# Designing a minibinder against ribosomal protein uS15

The target was the small ribosomal subunit protein uS15 from *Streptomyces avermitilis*.

Target sequence: MSLDAATKKQIITEFGTKEGDTGSPEVQVAMLSRRISDLTEHLKTHKHDHHSRRGLLILVGQRRRLLQYLAKKDIQRFRALVDRLGIRRGAAGAK

Starting binder sequence: SEAEKEAALIYALIFIIFDKLTILLKVKDYGKEFRRLVREARRLTRELRAASPKLFQEVVKMIDDSPYLRKVKAALLADSDDDDEEIVIVD

Structure prediction before any mutation:
């Protein structure tokens, strides 16, 4: 599922590394994470929607590549991003 | 140190697999991809335990704190590489 403009702007503001940051790994992962969450909720009640299921797996693959890139290039930024994305889940916090 | 960087990367890979496993558990998709990810996670958690017992304990805590991953804790932490193993999902 795609994101509307207001949601994109909120994510850019919250996760951007600088003003106007639309392309950093943090922003891209945050946008993918919102889309993944929306699609996961949809599939809980539409479990035979194979088109959406394939879309979900594609998005998760894209997020995996960005997270691997970030972890390899800057582990502290990776840890900070994971903490922010997992705050509501009580994540143990990557060190 | 290079050892710390290696362990941090293994931890990141485990986190990414756990994130995907959580999604599959939420939508109850227990097919081939689910089984493949459980086996990959098992291998990586063993590698992490050898590389950094401290980060391994953080992985165990991540499993225990998740209502989804907890259902498959035994499978994620098993010492076996048996591909024919039936994965038990505990309510």
């Amino acid at each position: 599922m795609s994101l509307d403009a207001a949601t994109k702007k909120q994510i850019i503001t919250e996760f951007g590394t600088k003003e106007g940051d639309t392309g950093s790994p943090e922003v891209q992962v945050a946008m993918l994470s919102r889309r993944i969450s929306d699609l996961t909720e949809h599939l809980k009640t539409h479990k035979h929607d194979h088109h959406s299921r394939r879309g979900l797996l594609i998005l998760v693959g894209q997020r995996r590549r960005l997270l691997q890139y970030l972890a390899k290039k800057d582990i502290q930024r990776f840890r900070a991003l994971v903490d922010r994305l997992g705050i509501r889940r009580g994540a143990a916090g990557a060190k | 140190s290079e050892a710390e960087k290696e362990a941090a990367l293994i931890y990141a890979l485990i986190f990414i697999i756990f994130d995907k496993l959580t999604i599959l558990l939420k939508v109850k998709d227990y097919g081939k991809e689910f089984r493949r990810l459980v086996r990959e996670a098992r291998r990586l958690t063993r590698e992490l335990r050898a590389a950094s017992p401290k980060l391994f304990q953080e992985v165990v805590k991540m499993i225990d704190d998740s209502p989804y991953l907890r259902k498959v804790k035994a499978a994620l932490l098993a010492d076996s590489d048996d591909d024919d193993e039936e994965i038990v999902i505990v309510d």

All structures and binding effects here are computed estimates that would need confirming by experiment.

## The first helix and the loop after it

The first variant changed Asp19 to Tyr in the binder's first helix, where the aspartate had formed a salt bridge with target Arg63. This variant was predicted to lose a great deal of affinity relative to the starting design, which remained the running best. It could not be placed on the target with confidence. A bulky, neutral ring probably could not replace a carboxylate paired with arginine.

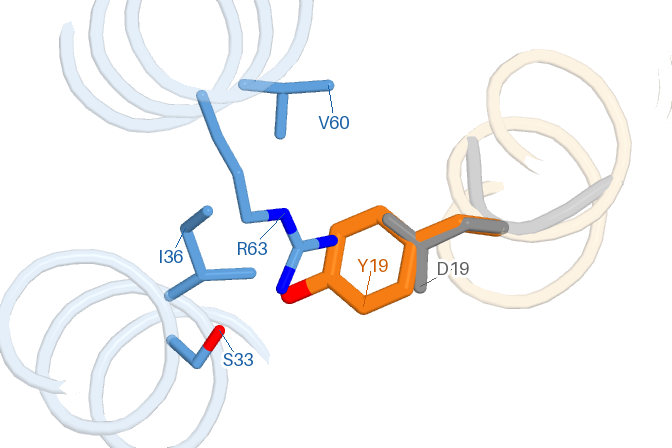
Asp19 to Tyr, laid onto the earlier design's pose, with the old side chain in gray, the new one in orange, and target Ser33, Ile36, Val60 and Arg63 in blue. These views use one predicted model apiece and draw its polar contacts as dashes; only those that persist from model to model count as bonds in the text.

Next came Lys28 to Asp, in the binder loop after the first helix, where the lysine had made no lasting contact with the target. After this change, the binder was expected to bind tighter, and the variant became the running best. Asp28 formed a salt bridge with target Lys47. Swapping a positive charge for a negative one likely suited this basic part of the target.

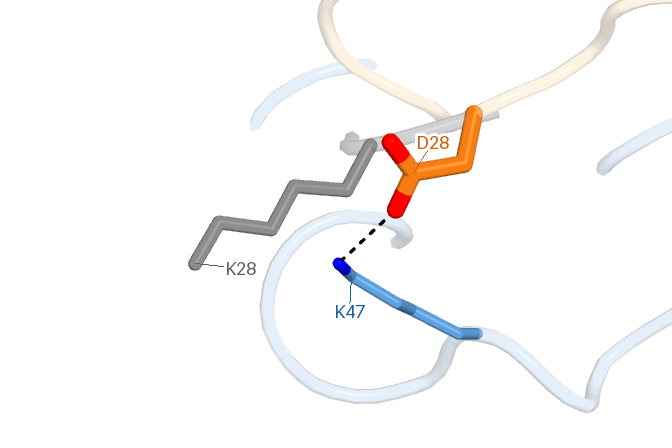
Lys28 to Asp, shown with target Lys47.

With Asp28 carried forward, the next change was Val27 to Thr at the end of the binder's first helix. The valine had rested against target Leu43 and Leu56, with a backbone hydrogen bond to target Arg53. In the prediction, this mutant looked like a large step backward, and it was dropped. No reliable bound arrangement emerged. Threonine has nearly the shape of valine but trades a methyl for a hydroxyl, which was probably costly to bury against leucines.

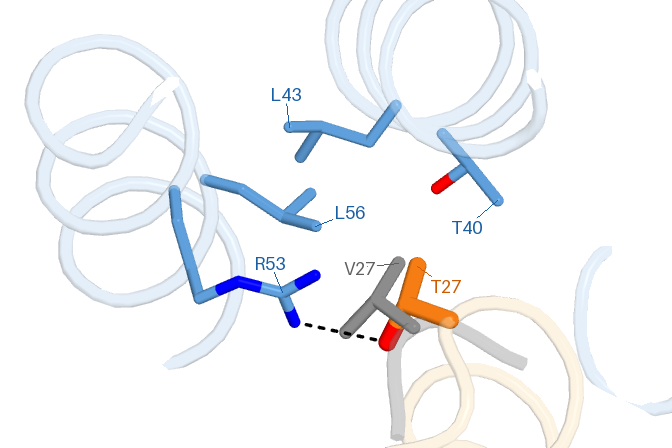
Val27 to Thr, shown with target Thr40, Leu43, Arg53 and Leu56.

## Around target Arg63, Arg64 and Gln68

Ile17 to Leu altered a residue of the binder's first helix that had only grazed target Arg64. The Leu17 variant gained predicted affinity and became the running best. Leucine grazed the same arginine, so the contacts did not explain the gain. Leucine generally favors a helix more than isoleucine does, and it may have settled better within the binder's own fold.

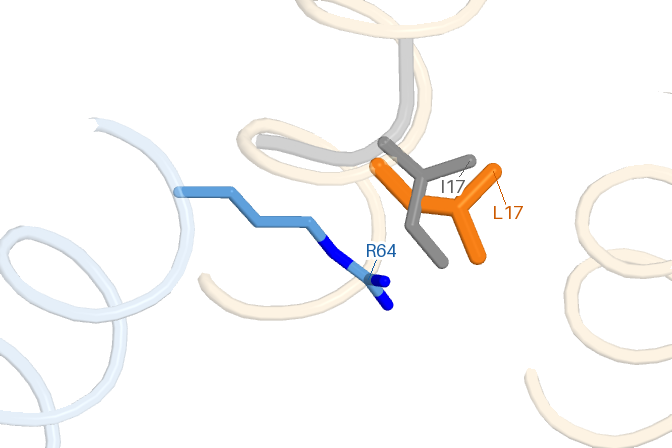
Ile17 to Leu, shown with target Arg64.

On the binder carrying Leu17 and Asp28, Leu13 to Asn replaced a first-helix residue that had lain against target Gln68. After this change, the binder was predicted to bind more loosely, and Leu13 stayed. The asparagine only brushed Gln68, and binder Leu9 lost its contact with target Lys72. The smaller, polar side chain seemed to loosen the fit along this stretch of helix.

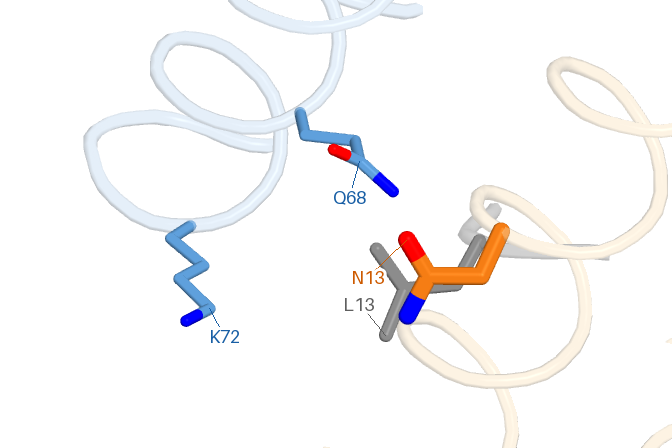
Leu13 to Asn, shown with target Gln68 and Lys72.

Asp19 to Pro returned to the binder aspartate that, in the running best, paired with target Arg63 and also touched target Ile87. The modelled mutant looked like a major step backward and was set aside. It had no dependable placement on the target. Proline removed the charge and, lacking a backbone amide hydrogen, may also have disrupted the helix.

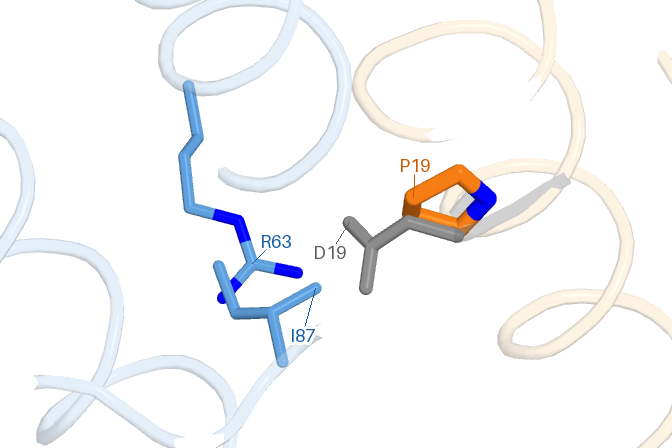
Asp19 to Pro, laid onto the earlier design's pose, with target Arg63 and Ile87.

Asp19 to Ala trimmed the same binder side chain, the partner of target Arg63 and Ile87, to a methyl group. The Ala19 variant suffered a large loss of computed affinity, so Asp19 was retained. Again, no convincing complex was found. Alanine is small and comfortable in helices, so bulk or backbone strain could hardly explain this result. Tyrosine, proline and alanine all lacked the carboxylate, which made its loss the likeliest shared cause.

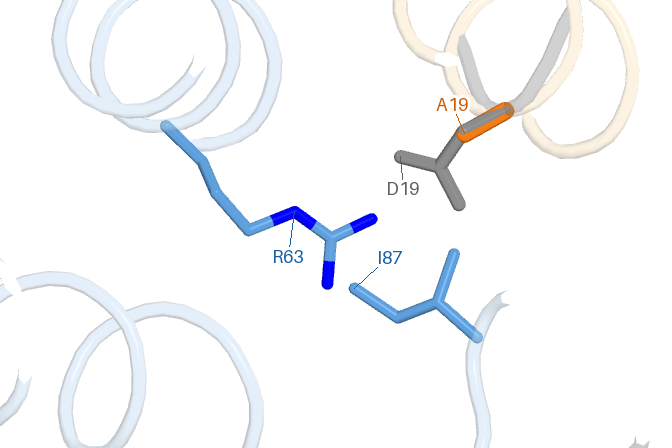
Asp19 to Ala, laid onto the earlier design's pose, with target Arg63 and Ile87.

In the binder's second helix, Glu40 to Trp replaced a residue that had formed a salt bridge with target Arg64. After this change, the binder was expected to bind far more loosely, and the running best stood. Tryptophan made only glancing contact with target Arg64 and Gln68. The binder had apparently given up a charge pair without finding a snug place for the large ring.

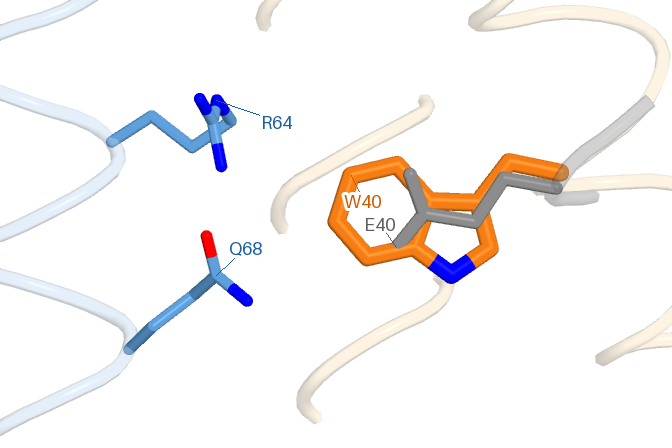
Glu40 to Trp, shown with target Arg64 and Gln68.

## The flanks of the interface

Asp28 to Ala changed the binder loop residue that had paired with target Lys47. Honestly, this mutant looked like a wash in the prediction, and the running best kept Asp28. Alanine had no persistent contact with the target, so the salt bridge seemed to be worth little. The earlier gain at this position may have come mostly from removing lysine's positive charge near a basic surface.

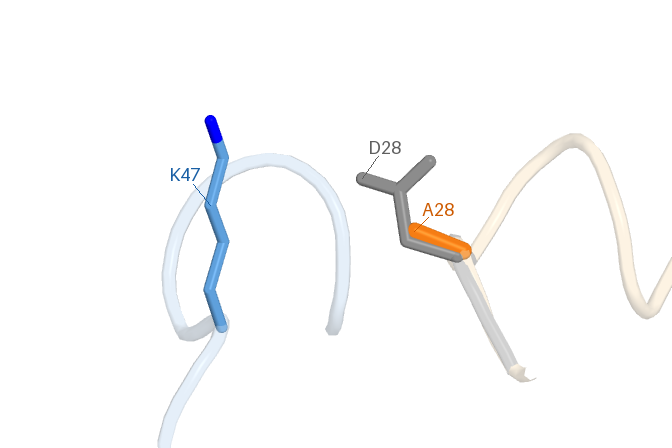
Asp28 to Ala, shown with target Lys47.

Leu13 to Gln revisited the binder leucine that had rested on target Gln68. The Gln13 variant was predicted to lose much of its affinity and was not kept. Glutamine held no steady contact with the target. Because glutamine suits helices well, the losses with both amides suggested that leucine's nonpolar packing mattered here, even against a polar target residue.

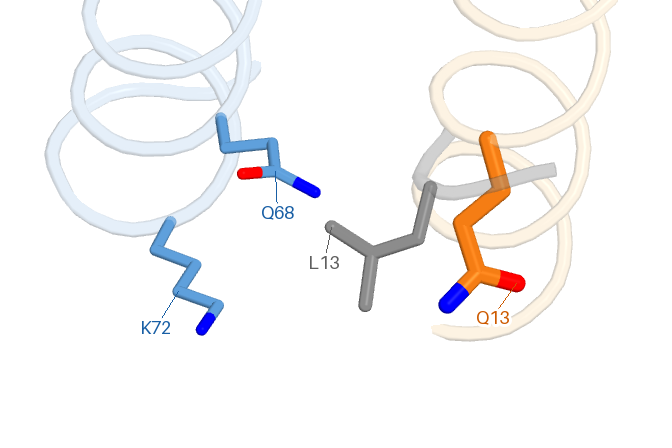
Leu13 to Gln, shown with target Gln68 and Lys72.

Back in the binder's loop, Asp28 to Val again replaced the partner of target Lys47. After this change, the modelled binding was far looser, and Asp28 stayed. The variant could not be confidently positioned on the target. Since alanine had been tolerated, the missing salt bridge was an unlikely explanation. Valine branches close to the backbone and may have resisted a loop shape that lysine, aspartate and alanine could all adopt.

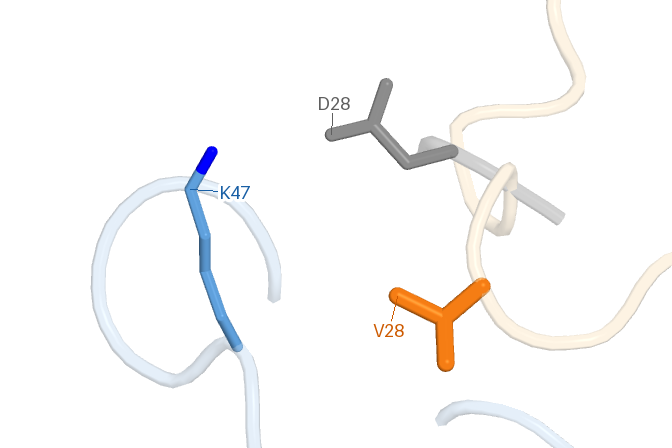
Asp28 to Val, laid onto the earlier design's pose, with target Lys47.

Leu17 to Lys put a positive charge on the binder's first helix, where leucine had lightly touched target Arg64. By the computed estimate, this mutant looked like a big step backward, and it was discarded. Lysine found no stable target contact. Binder Leu9 also came away from target Lys72, and binder Val27 from target Leu43 and Leu56. Losses toward both ends of the helix suggested that it had shifted, perhaps through repulsion from Arg64 or poorer packing within the binder.

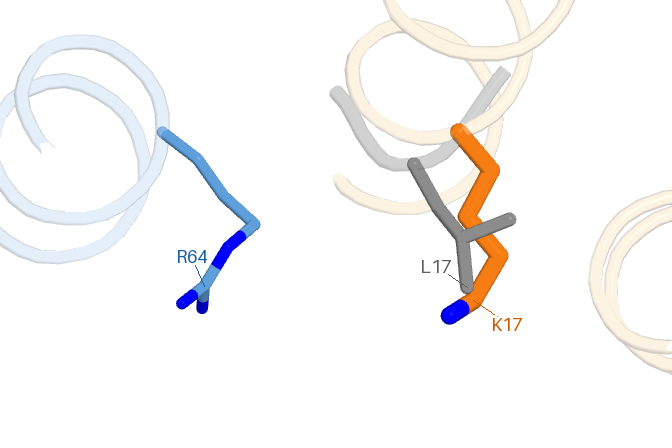
Leu17 to Lys, shown with target Arg64.

Leu9 to Thr changed a residue early in the binder's first helix that had nestled against target Ala71 and Lys72. The Thr9 variant showed a steep drop in predicted affinity, leaving the running best unchanged. Threonine only skimmed Lys72 and no longer reached Ala71. It was probably too short and polar to cover the alanine methyl and the hydrocarbon part of the lysine.

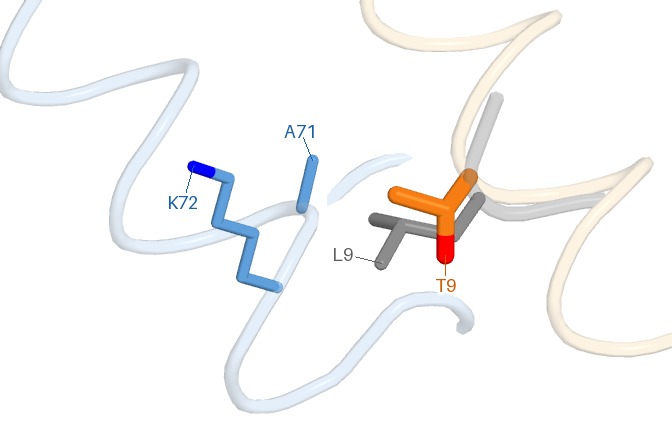
Leu9 to Thr, shown with target Ala71 and Lys72.

## The middle of the first helix

Lys20 to Asp reversed a charge in the binder's first helix, where lysine had touched target Val60 and sat near the likewise positive target Arg64. After this change, the binder was predicted to bind tighter, and the variant became the running best. Asp20 lay against target Val60 and Arg64 and formed salt bridges with target Arg63 and Arg64. In the binder's second helix, Glu33 took over from Glu40 as a partner of Arg64. Turning repulsion into attraction was the likely source of the gain.

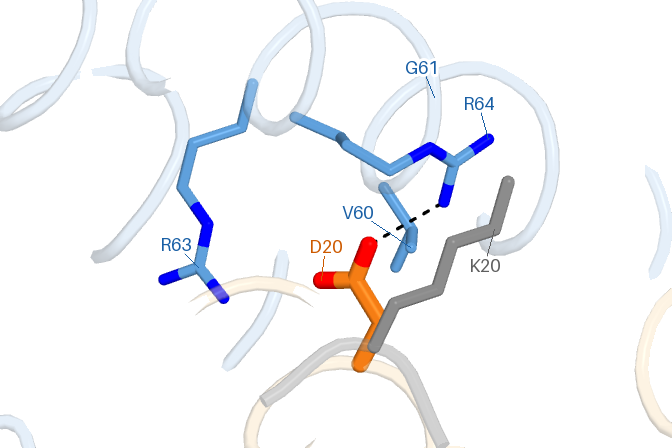
Lys20 to Asp, shown with target Val60, Gly61, Arg63 and Arg64.

With Asp20 carried forward, Ile16 to Thr altered a binder residue that had sat among target Arg64, Leu67, Gln68 and Phe78. As modelled, the mutant looked like a wash, and Ile16 was kept. Threonine still touched Leu67, Gln68 and Phe78 and added a hydrogen bond to Gln68. Its packing against Arg64 was gone, as was a salt bridge that the running best had between binder Asp19 and target Arg89. The new hydrogen bond may have offset those losses.

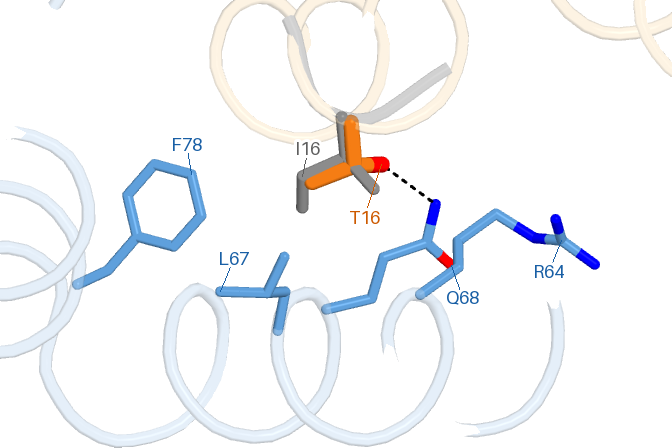
Ile16 to Thr, shown with target Arg64, Leu67, Gln68 and Phe78.

Phe18 to Thr replaced a binder residue that had leaned on target Arg89 and made a backbone hydrogen bond to it. The Thr18 variant kept about the same predicted affinity and did not displace the running best. Threonine hydrogen-bonded to target Arg88 instead. Binder Lys26 gained a contact with target Lys44, while binder Asp19 lost its salt bridge to Arg89. These arginines lay in a target loop, which may have been adaptable enough to accept either side chain.

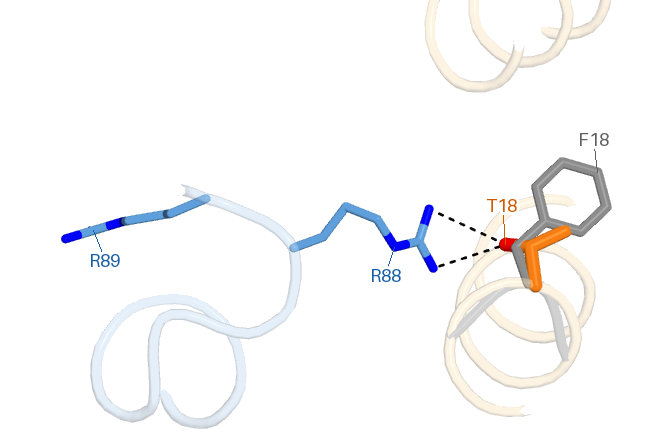
Phe18 to Thr, shown with target Arg88 and Arg89.

## The interface as a whole

The best design overall combined Lys28 to Asp, Ile17 to Leu and Lys20 to Asp. It was predicted to bind far better than the starting design, with a confidently modelled interface.

Final binder sequence: SEAEKEAALIYALIFILFDDLTILLKVDDYGKEFRRLVREARRLTRELRAASPKLFQEVVKMIDDSPYLRKVKAALLADSDDDDEEIVIVD

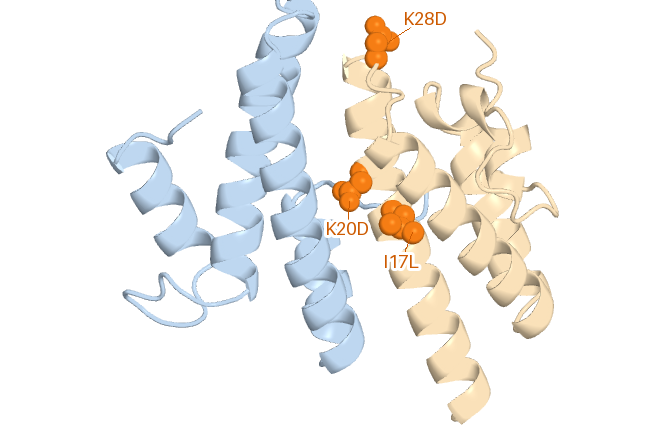
The whole final complex, with the target in pale blue, the binder in pale orange, and the side chains that differ from the start as orange spheres.

The predictions favored a binder whose first helix brought acidic side chains to the target's arginines. Binder Asp19, paired with target Arg63 and Arg89, tolerated none of the replacements tried, and Asp20 suited target Arg63 and Arg64 better than lysine did. A glutamate from the binder's second helix also met Arg64. In the binder's loop, Asp28 paired with target Lys47, although alanine served about as well, and Asp29, which was never varied, paired with target Arg53.

Around these charges, the predictions favored nonpolar side chains on the binder: Leu9 against target Ala71 and Lys72, Leu13 against target Gln68, Val27 against target Leu43 and Leu56, and leucine at position 17. Binder Ala12, Phe15, Ile23 and Leu24 also covered hydrophobic target residues, but their preferences went untested. Threonine was tolerated at binder positions 16 and 18, where it found hydrogen-bond partners.

The predictions argued against lysine at binder positions 17, 20 and 28, polar replacements at 9, 13 and 27, valine at 28, tryptophan at 40, and removing the carboxylate at 19.